# Side-chain replacements in a minibinder against L-fucose mutarotase

A protein surface that mixes hydrocarbon with charge poses a chemical problem: a binder must cover the nonpolar groups without stripping polar ones of water and leaving them unpaired. The site studied here, on L-fucose mutarotase from Macrostomum lignano, is such a surface, with leucine, alanine, valine and proline lying among lysines and glutamates.

Target sequence: MPLLGIPSLLSPELLKCLAEMGHGDTLVLADAHFPSHSIAQKAGCSVIRYDGVEMPQLLEAIMSVLPIDTYIESPIALMQVEPSDADKFSPNPPIWSDYAKVHPHFSLLTSSSGKSRVQLLPREQFYRAAERAYCVVHTGELAQYANIIITKGVAI

Starting binder sequence: GVEEWEKLLKELQEFEARYKKRMDEAVAAAEDPEAMRAHYEPNYRFIQYIIKIMEPGLQQEREAAAAQ

A model of the two together, with the target as the first chain:
Amino acid sequence: MPLLGIPSLLSPELLKCLAEMGHGDTLVLADAHFPSHSIAQKAGCSVIRYDGVEMPQLLEAIMSVLPIDTYIESPIALMQVEPSDADKFSPNPPIWSDYAKVHPHFSLLTSSSGKSRVQLLPREQFYRAAERAYCVVHTGELAQYANIIITKGVAI
Amino acid sequence: GVEEWEKLLKELQEFEARYKKRMDEAVAAAEDPEAMRAHYEPNYRFIQYIIKIMEPGLQQEREAAAAQ
């Protein structure tokens, strides 16, 4: 049941997670193909299921409340496209453009300092980072390379 | 339902109180209290913000339930 003043996609369980995360804790937003329960088991955390919900809409709801740290160079991680998939996803997976429309931190363009807020992690490194998550959110997103790791910052 | 949101509000208020106690103790013990406060206070304010944005919706749901 949605609550007035709270984005309708933010369940009580997810909102609790966002509020309880400390500075520097991470949240995994996983597509439908991601091994969320296996990763969460290794992280020692829970999986919050959002079956039937697509990533851009959920990301918008999360970003409307969750601060991303302006002091961390790359608080967002995306999974680097495998070389074998490079032609299929040239220049980038289409869903990444949808993320950039949600929030400018998801743009791959470098800042005036020469640093992007997004880091691209090879698949193995992405799994290693995900195994440290505070919480894993498993969505119904079917697009490939849709997984996101977000590092919670502080409100300024 | 409203019961789930009420449960969350209670849990977050209790978490806020524990977080504030931890912050105050850390600040009091710190060699540099200002730096220690800067480490804790923004997330403390975030917890308060989440509680604050829940209140109008909970009040509306309580009123709707009372009218039933």

All structures and outcomes described here are computational predictions, untested by experiment.

The 68-residue binder presents two helices to the site. The first lies against target Pro12, Leu15, Lys16, Ala19 and Glu20, all helical residues. The second shares Leu15 and Ala19 and also reaches target Val65, Pro67, Lys152 and Val154. Each mutant carries one replacement in the binder and is compared with the current lead, initially the starting design.

## Asn43Trp

Introduced into the binder, Asn43Trp lowers the predicted affinity. Asn43, on the second helix, hydrogen-bonds to target Lys152. Tryptophan gives up that bond and spreads across target Gly22, His23, Lys152, Gly153 and Val154. A bulky ring is probably a poor match for this rather polar spot, despite the surface it covers.

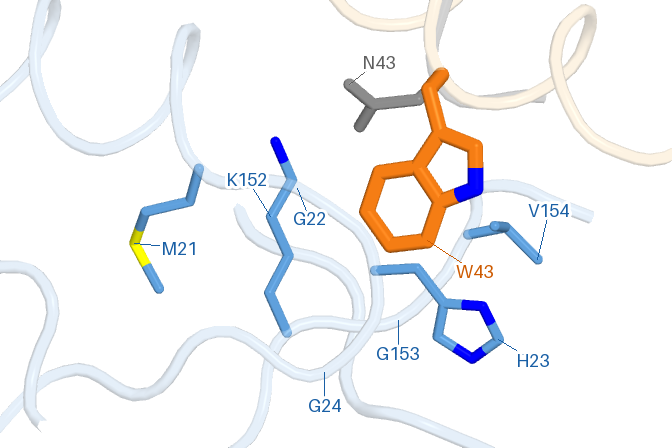
Binder Asn43Trp near target Gly22, His23, Lys152 and Val154, with the old side chain gray, the new one orange and target residues blue. Each close-up shows one of several predicted models, with close polar atoms joined by dashes; some don't hold up in repeat predictions, and the text doesn't count them.

## Ile47Val

For this binder, Ile47Val is predicted to be roughly binding-neutral. Both side chains only graze target Ala19 from the second helix, so the missing methylene presumably matters little. Nearby, binder Asn43 trades its hydrogen bond to target Lys152 for contact with Gly22 and His23, suggesting that this bond alone is not decisive. The current lead keeps Ile47.

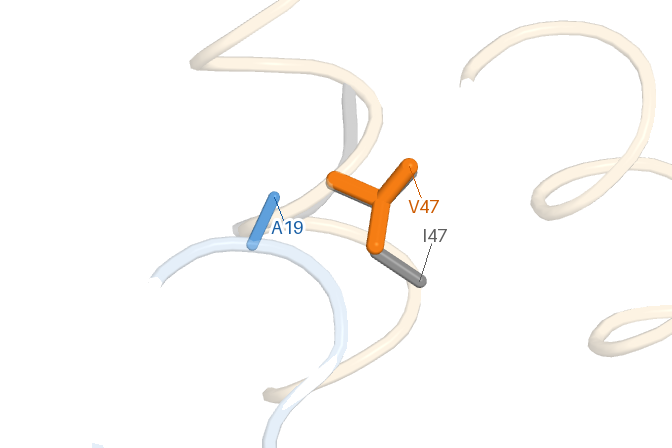
Binder Ile47Val beside target Ala19.

## Met54Phe

The binder is changed by Met54Phe, and predicted binding is impaired. Met54, on the second helix, rests against target Leu15. Phenylalanine reaches Pro12 as well, but the pose shifts. Binder Trp5 loses target Leu3 and its hydrogen bond to the Met1 backbone, binder Leu8 moves from target Leu15 to Glu13, and binder Glu4 approaches the like-charged Glu13. Although binder Tyr49 gains target Val65, the rigid ring may fit less easily than flexible methionine.

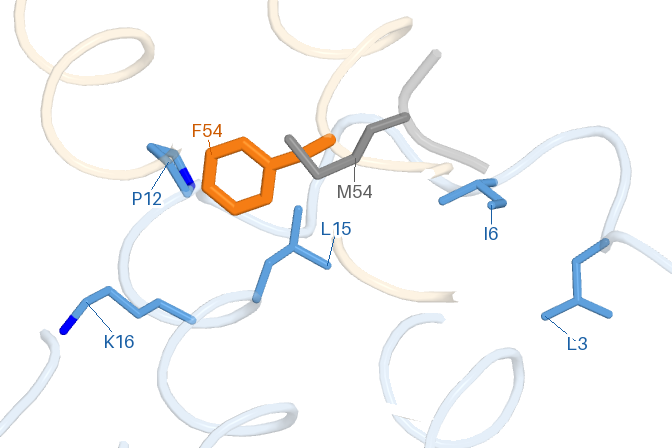
Binder Met54Phe among target Leu3, Ile6, Pro12, Leu15 and Lys16.

## Glu61Leu

Glu61Leu gives a compromised affinity in the prediction. Glu61, late in the second helix, touches target Met1, and leucine touches both Met1 and Leu3. Added nonpolar contact would ordinarily seem favorable, so the contacts do not explain this result. Glutamate is retained.

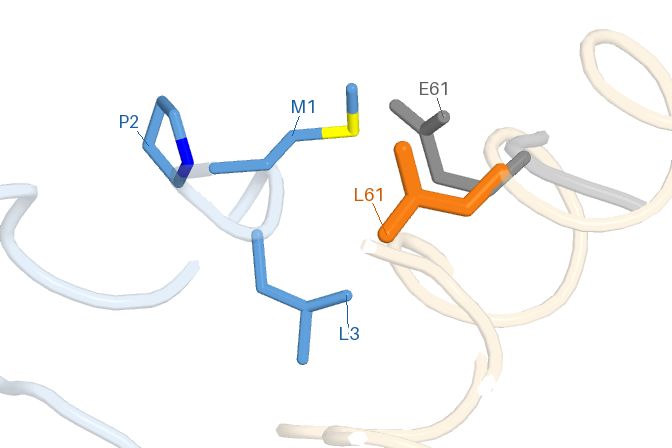
Binder Glu61Leu near target Met1, Pro2 and Leu3.

## Phe46Val

Phe46Val is predicted to hinder binding severely. From the second helix, the Phe46 ring spans target Ala19, Val65, Pro67 and Lys152, residues distant in sequence that form one surface. Valine reaches only Pro67, and binder Leu58 also loses target Leu3. A small branched side chain apparently cannot bridge this surface, even though it is nonpolar.

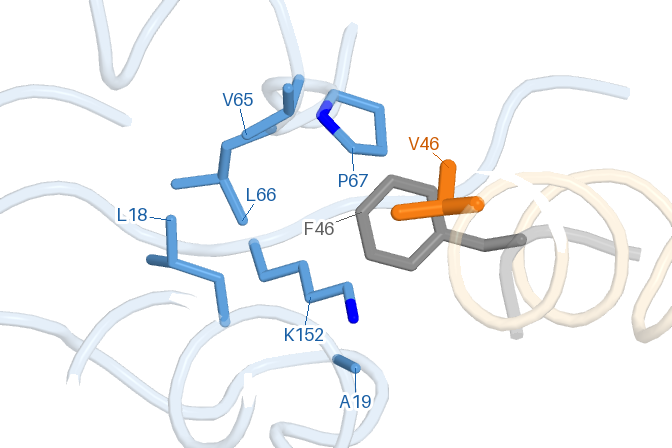
Binder Phe46Val with target Ala19, Val65, Pro67 and Lys152.

## Ile50Ala

With Ile50Ala, what follows for predicted binding is a large impairment. Ile50 sits one helical turn beyond binder Phe46 and covers target Leu15 and Ala19. The mutant cannot be placed reliably on the target, so its contacts are unknown. Cutting the side chain back to a methyl group plausibly removes packing at the center of the interface.

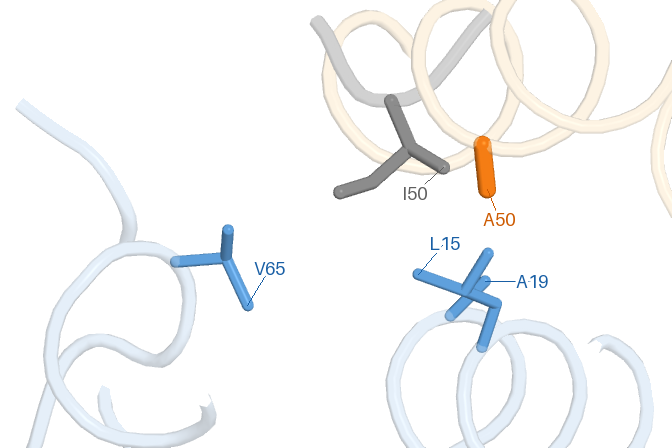
Binder Ile50Ala with target Leu15, Ala19 and Val65.

## Asn43Gln

Introduced into the binder, Asn43Gln improves the predicted affinity. Glutamine keeps the hydrogen bond that asparagine makes to target Lys152 and adds bonds to the backbone of target Ala19 and Met21. Its extra methylene seems to carry the amide far enough to reach polar groups where the target helix ends. This mutant becomes the current lead.

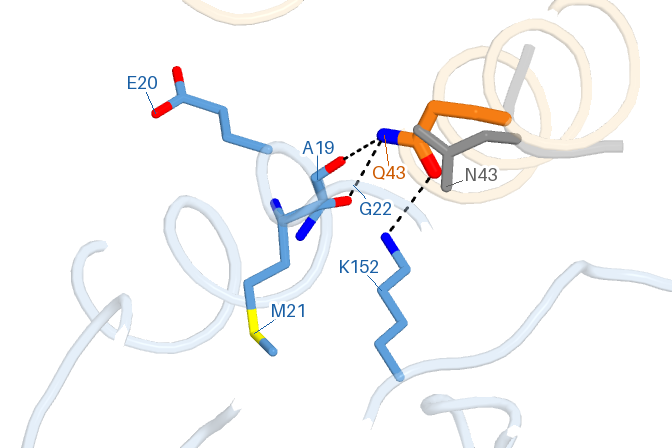
Binder Asn43Gln with target Ala19, Met21 and Lys152.

## Pro56Lys

For this binder, Pro56Lys is expected to help binding. Neither residue makes lasting contact with the target, so the effect is probably indirect: proline lacks a backbone amide hydrogen, and replacing it may let the second helix settle more regularly.

Binder Ile53 gains target Leu15, and binder Met54 gains target Pro12. On the first helix, Leu8 exchanges target Leu15 for Glu13, while Trp5 releases target Leu3 and the Met1 backbone. The same losses accompany Met54Phe, so they do not by themselves decide the outcome. The current lead now carries Gln43 and Lys56.

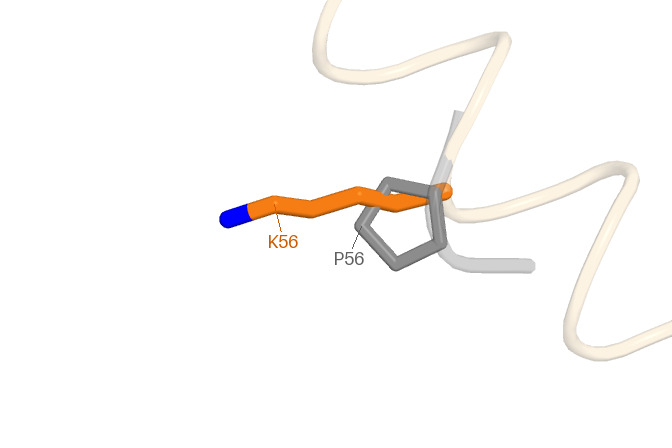
Binder Pro56Lys, with the old binder laid onto the new pose and no target residue close enough to be drawn.

## Trp5Ile

The binder is changed by Trp5Ile, with weaker modelled binding as the result. Near the start of the first helix, Trp5 covers target Pro12 and Leu15, whereas isoleucine retains only Pro12. The broad indole ring is likely useful for reaching across both nonpolar residues, and it stays in the current lead.

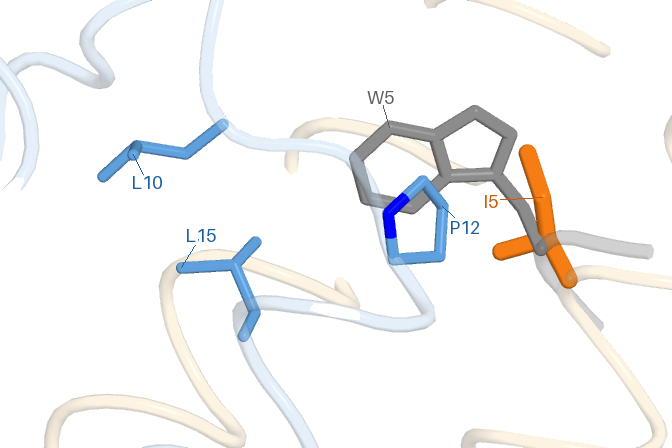
Binder Trp5Ile with target Leu10, Pro12 and Leu15.

## Ala65Glu

Ala65Glu leaves the predicted affinity essentially conserved. Binder position 65 lies near the end of the second helix, and neither alanine nor glutamate engages the target consistently. The added charge presumably remains in water. The replacement is not carried forward.

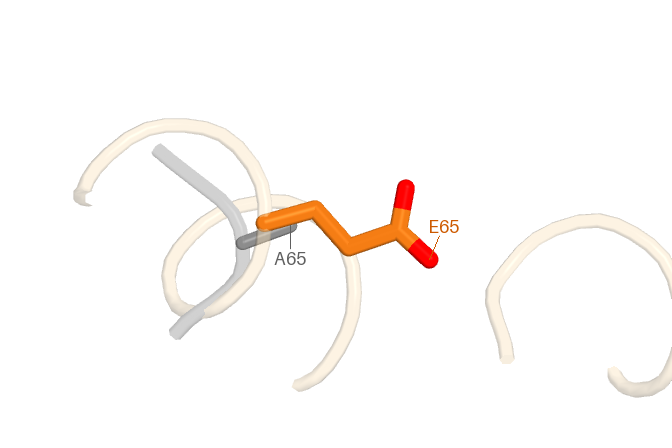
Binder Ala65Glu, with no target residue near enough to appear.

## Phe15Lys

For this binder, Phe15Lys hinders predicted binding. Phe15, on the first helix, lies against target Glu20. Lysine might be expected to pair with that carboxylate, but it makes only a glancing contact and no salt bridge. The ring's broad contact appears to be worth more than an opposite charge that remains unpaired.

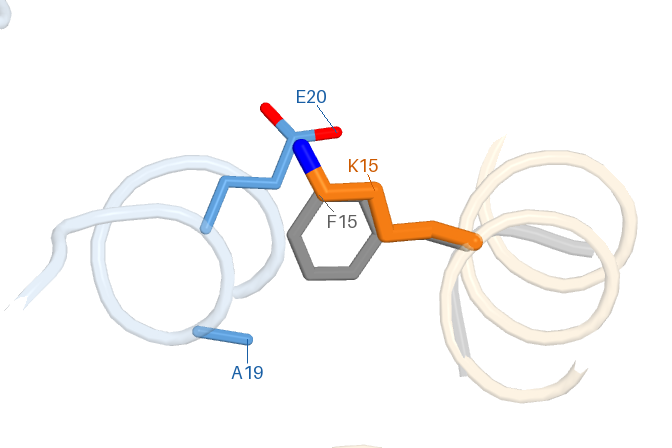
Binder Phe15Lys beside target Ala19 and Glu20.

## Ile50Arg

Ile50Arg brings a severe impairment of computed binding. Isoleucine's contacts with target Leu15 and Ala19 give way to a complex with no dependable orientation. Arginine has ample length, but those target side chains offer its guanidinium group no partner, and burying it would probably be costly.

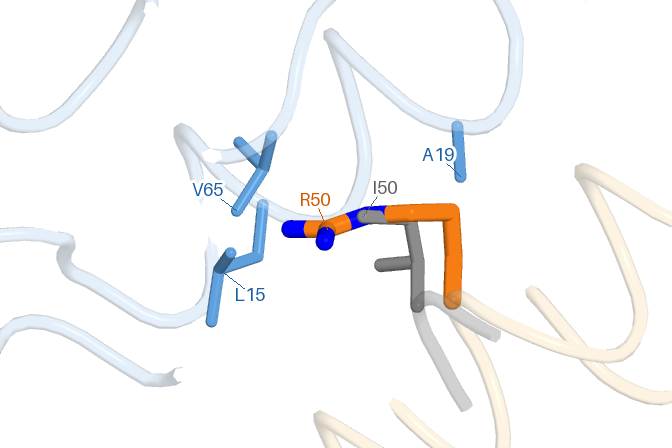
Binder Ile50Arg with target Leu15, Ala19 and Val65.

## Gln43Glu

Introduced into the binder, Gln43Glu gives a predicted affinity that is about the same. Glutamate has glutamine's reach but no side-chain hydrogen to donate. The bonds to the backbone of target Ala19 and Met21 disappear, while the hydrogen bond to target Lys152 becomes a salt bridge. These changes seem to offset each other, and the current lead keeps Gln43.

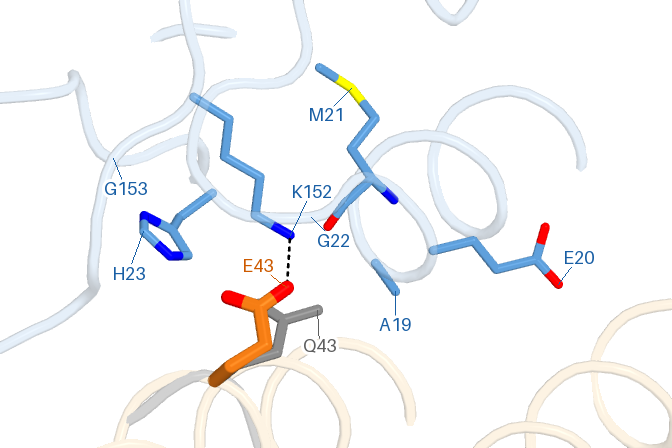
Binder Gln43Glu with target Ala19, Met21 and Lys152.

## Met54Phe in the Gln43, Lys56 background

In this background, Met54Phe is again predicted to hinder binding. Methionine now touches both target Pro12 and Leu15, so phenylalanine finds no new partner, and binder Leu12 loses target Ala19. The agreement between backgrounds suggests that the ring disturbs the seating of the binder where methionine can adapt.

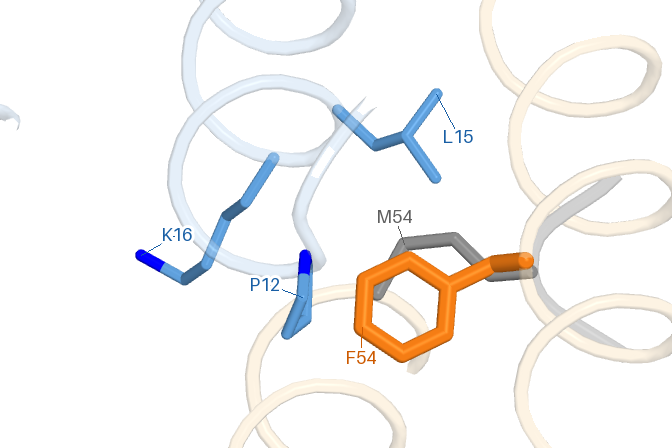
Binder Met54Phe with target Pro12, Leu15 and Lys16.

## Ile50Ala in the Gln43, Lys56 background

When the current lead is changed by Ile50Ala, predicted binding falls sharply. This time the mutant adopts an interpretable pose, in which alanine still touches target Ala19 but no longer reaches Leu15. That supports the inference that position 50 needs enough nonpolar bulk to cover both, a need that Gln43 and Lys56 do not relieve.

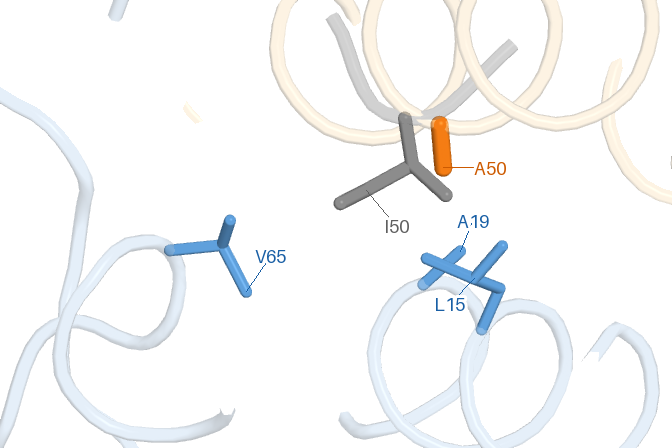
Binder Ile50Ala near target Leu15, Ala19 and Val65.

## Ile50Lys

Ile50Lys gives a severely compromised predicted affinity. As with arginine, the binding geometry becomes too uncertain to assign contacts. Lysine's methylene chain seems no substitute for isoleucine against target Leu15 and Ala19, probably because it ends in a charge. Together, the variants point to a requirement for both size and nonpolar character.

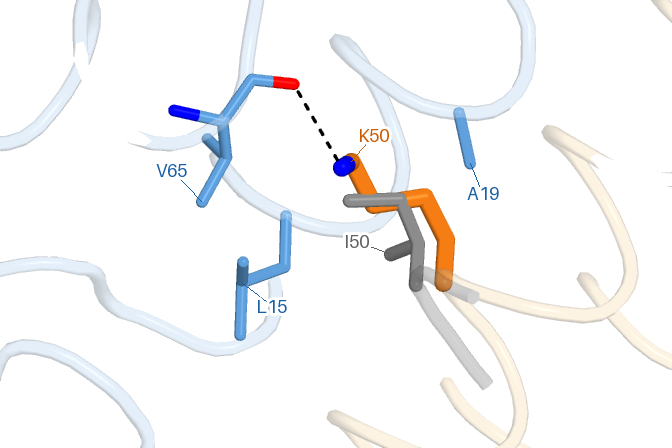
Binder Ile50Lys with target Leu15, Ala19 and Val65.

## Leu8Met

For this binder, Leu8Met is close to neutral in predicted binding. From the first helix, either side chain contacts target Pro12, Glu13 and Lys16. This partly charged surface appears to accept a medium-sized nonpolar residue, branched or not. Leu8 is retained.

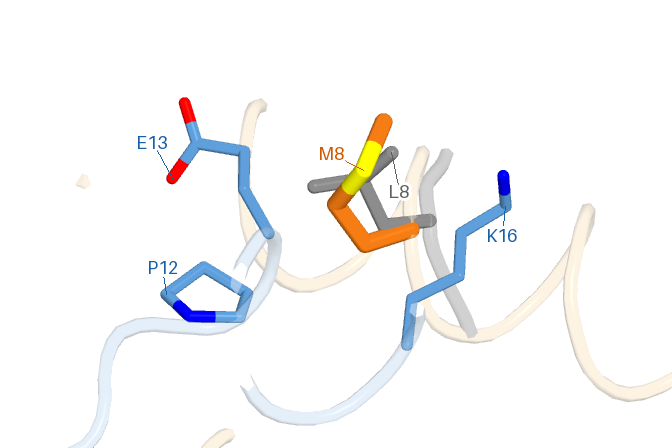
Binder Leu8Met with target Pro12, Glu13 and Lys16.

## Phe46Ile

The binder is changed by Phe46Ile, and modelled binding is impaired. In the current lead, Phe46 meets target Ala19, Val65, Pro67, Lys152 and Ala155. Isoleucine keeps only Pro67 and picks up Val154, while binder Ile50 gains target Leu18. The penalty is milder than with valine, though measured from a different lead, and both results suggest that branched aliphatic residues lack the ring's span.

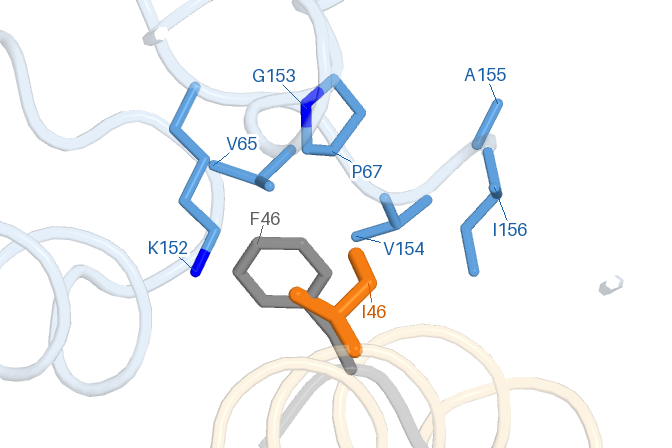
Binder Phe46Ile with target Val65, Pro67, Lys152, Val154 and Ala155.

## Leu12Asp

Introduced into the binder, Leu12Asp reduces the predicted affinity. Leu12, on the first helix, covers target Ala19. Aspartate loses that contact and touches target Lys16 without forming a salt bridge, while lying close to the like-charged Glu20. Lost nonpolar contact and charge repulsion probably both contribute, and the current lead is unchanged.

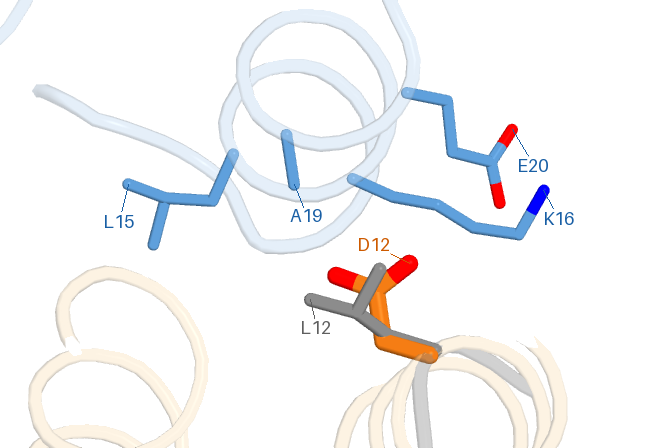
Binder Leu12Asp with target Lys16, Ala19 and Glu20.

## The resulting design and what the site favors

The best design overall carries Asn43Gln and Pro56Lys. Its predicted binding is far better than that of the starting design, and its interface is modelled with confidence.

Final binder sequence: GVEEWEKLLKELQEFEARYKKRMDEAVAAAEDPEAMRAHYEPQYRFIQYIIKIMEKGLQQEREAAAAQ

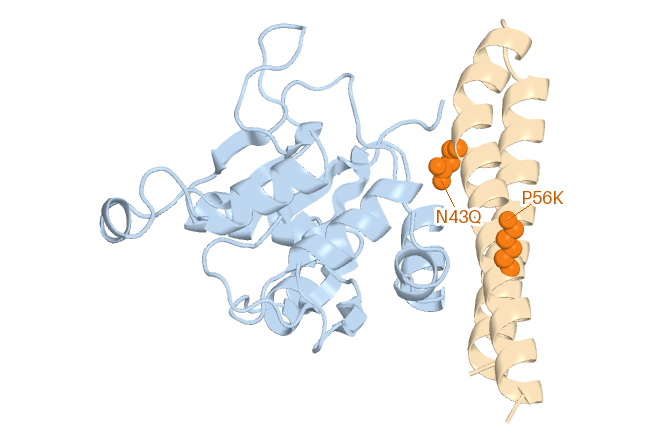
The whole final complex, with the target pale blue, the binder pale orange and the side chains that differ from the start as orange spheres.

The predictions favor a nonpolar core on the binder's second helix. Position 50 is the most sensitive of those tested, calling for a substantial hydrophobic residue such as isoleucine over target Leu15 and Ala19. Position 46 is best served by phenylalanine's broad ring, linking target Ala19 to Val65, Pro67, Lys152 and Ala155. At position 54, flexible methionine is preferred against target Pro12 and Leu15.

On the first helix, the predictions favor binder Trp5 over target Pro12 and Leu15, binder Leu12 over target Ala19, and binder Phe15 against target Glu20, with either leucine or methionine at position 8. Binder Glu11 forms a salt bridge with target Lys16, although its contribution is untested. At the polar edge, binder position 43 suits glutamine or glutamate, both of which engage target Lys152. Away from the interface, lysine is preferred to proline at position 56.

The computed results argue against alanine or a positive charge at binder position 50, smaller branched residues at 5 and 46, and bulky rings at 43 and 54. They also disfavor leucine at 61, and trading the nonpolar residues at 12 and 15 for aspartate and lysine, respectively, even with an opposite charge nearby on the target.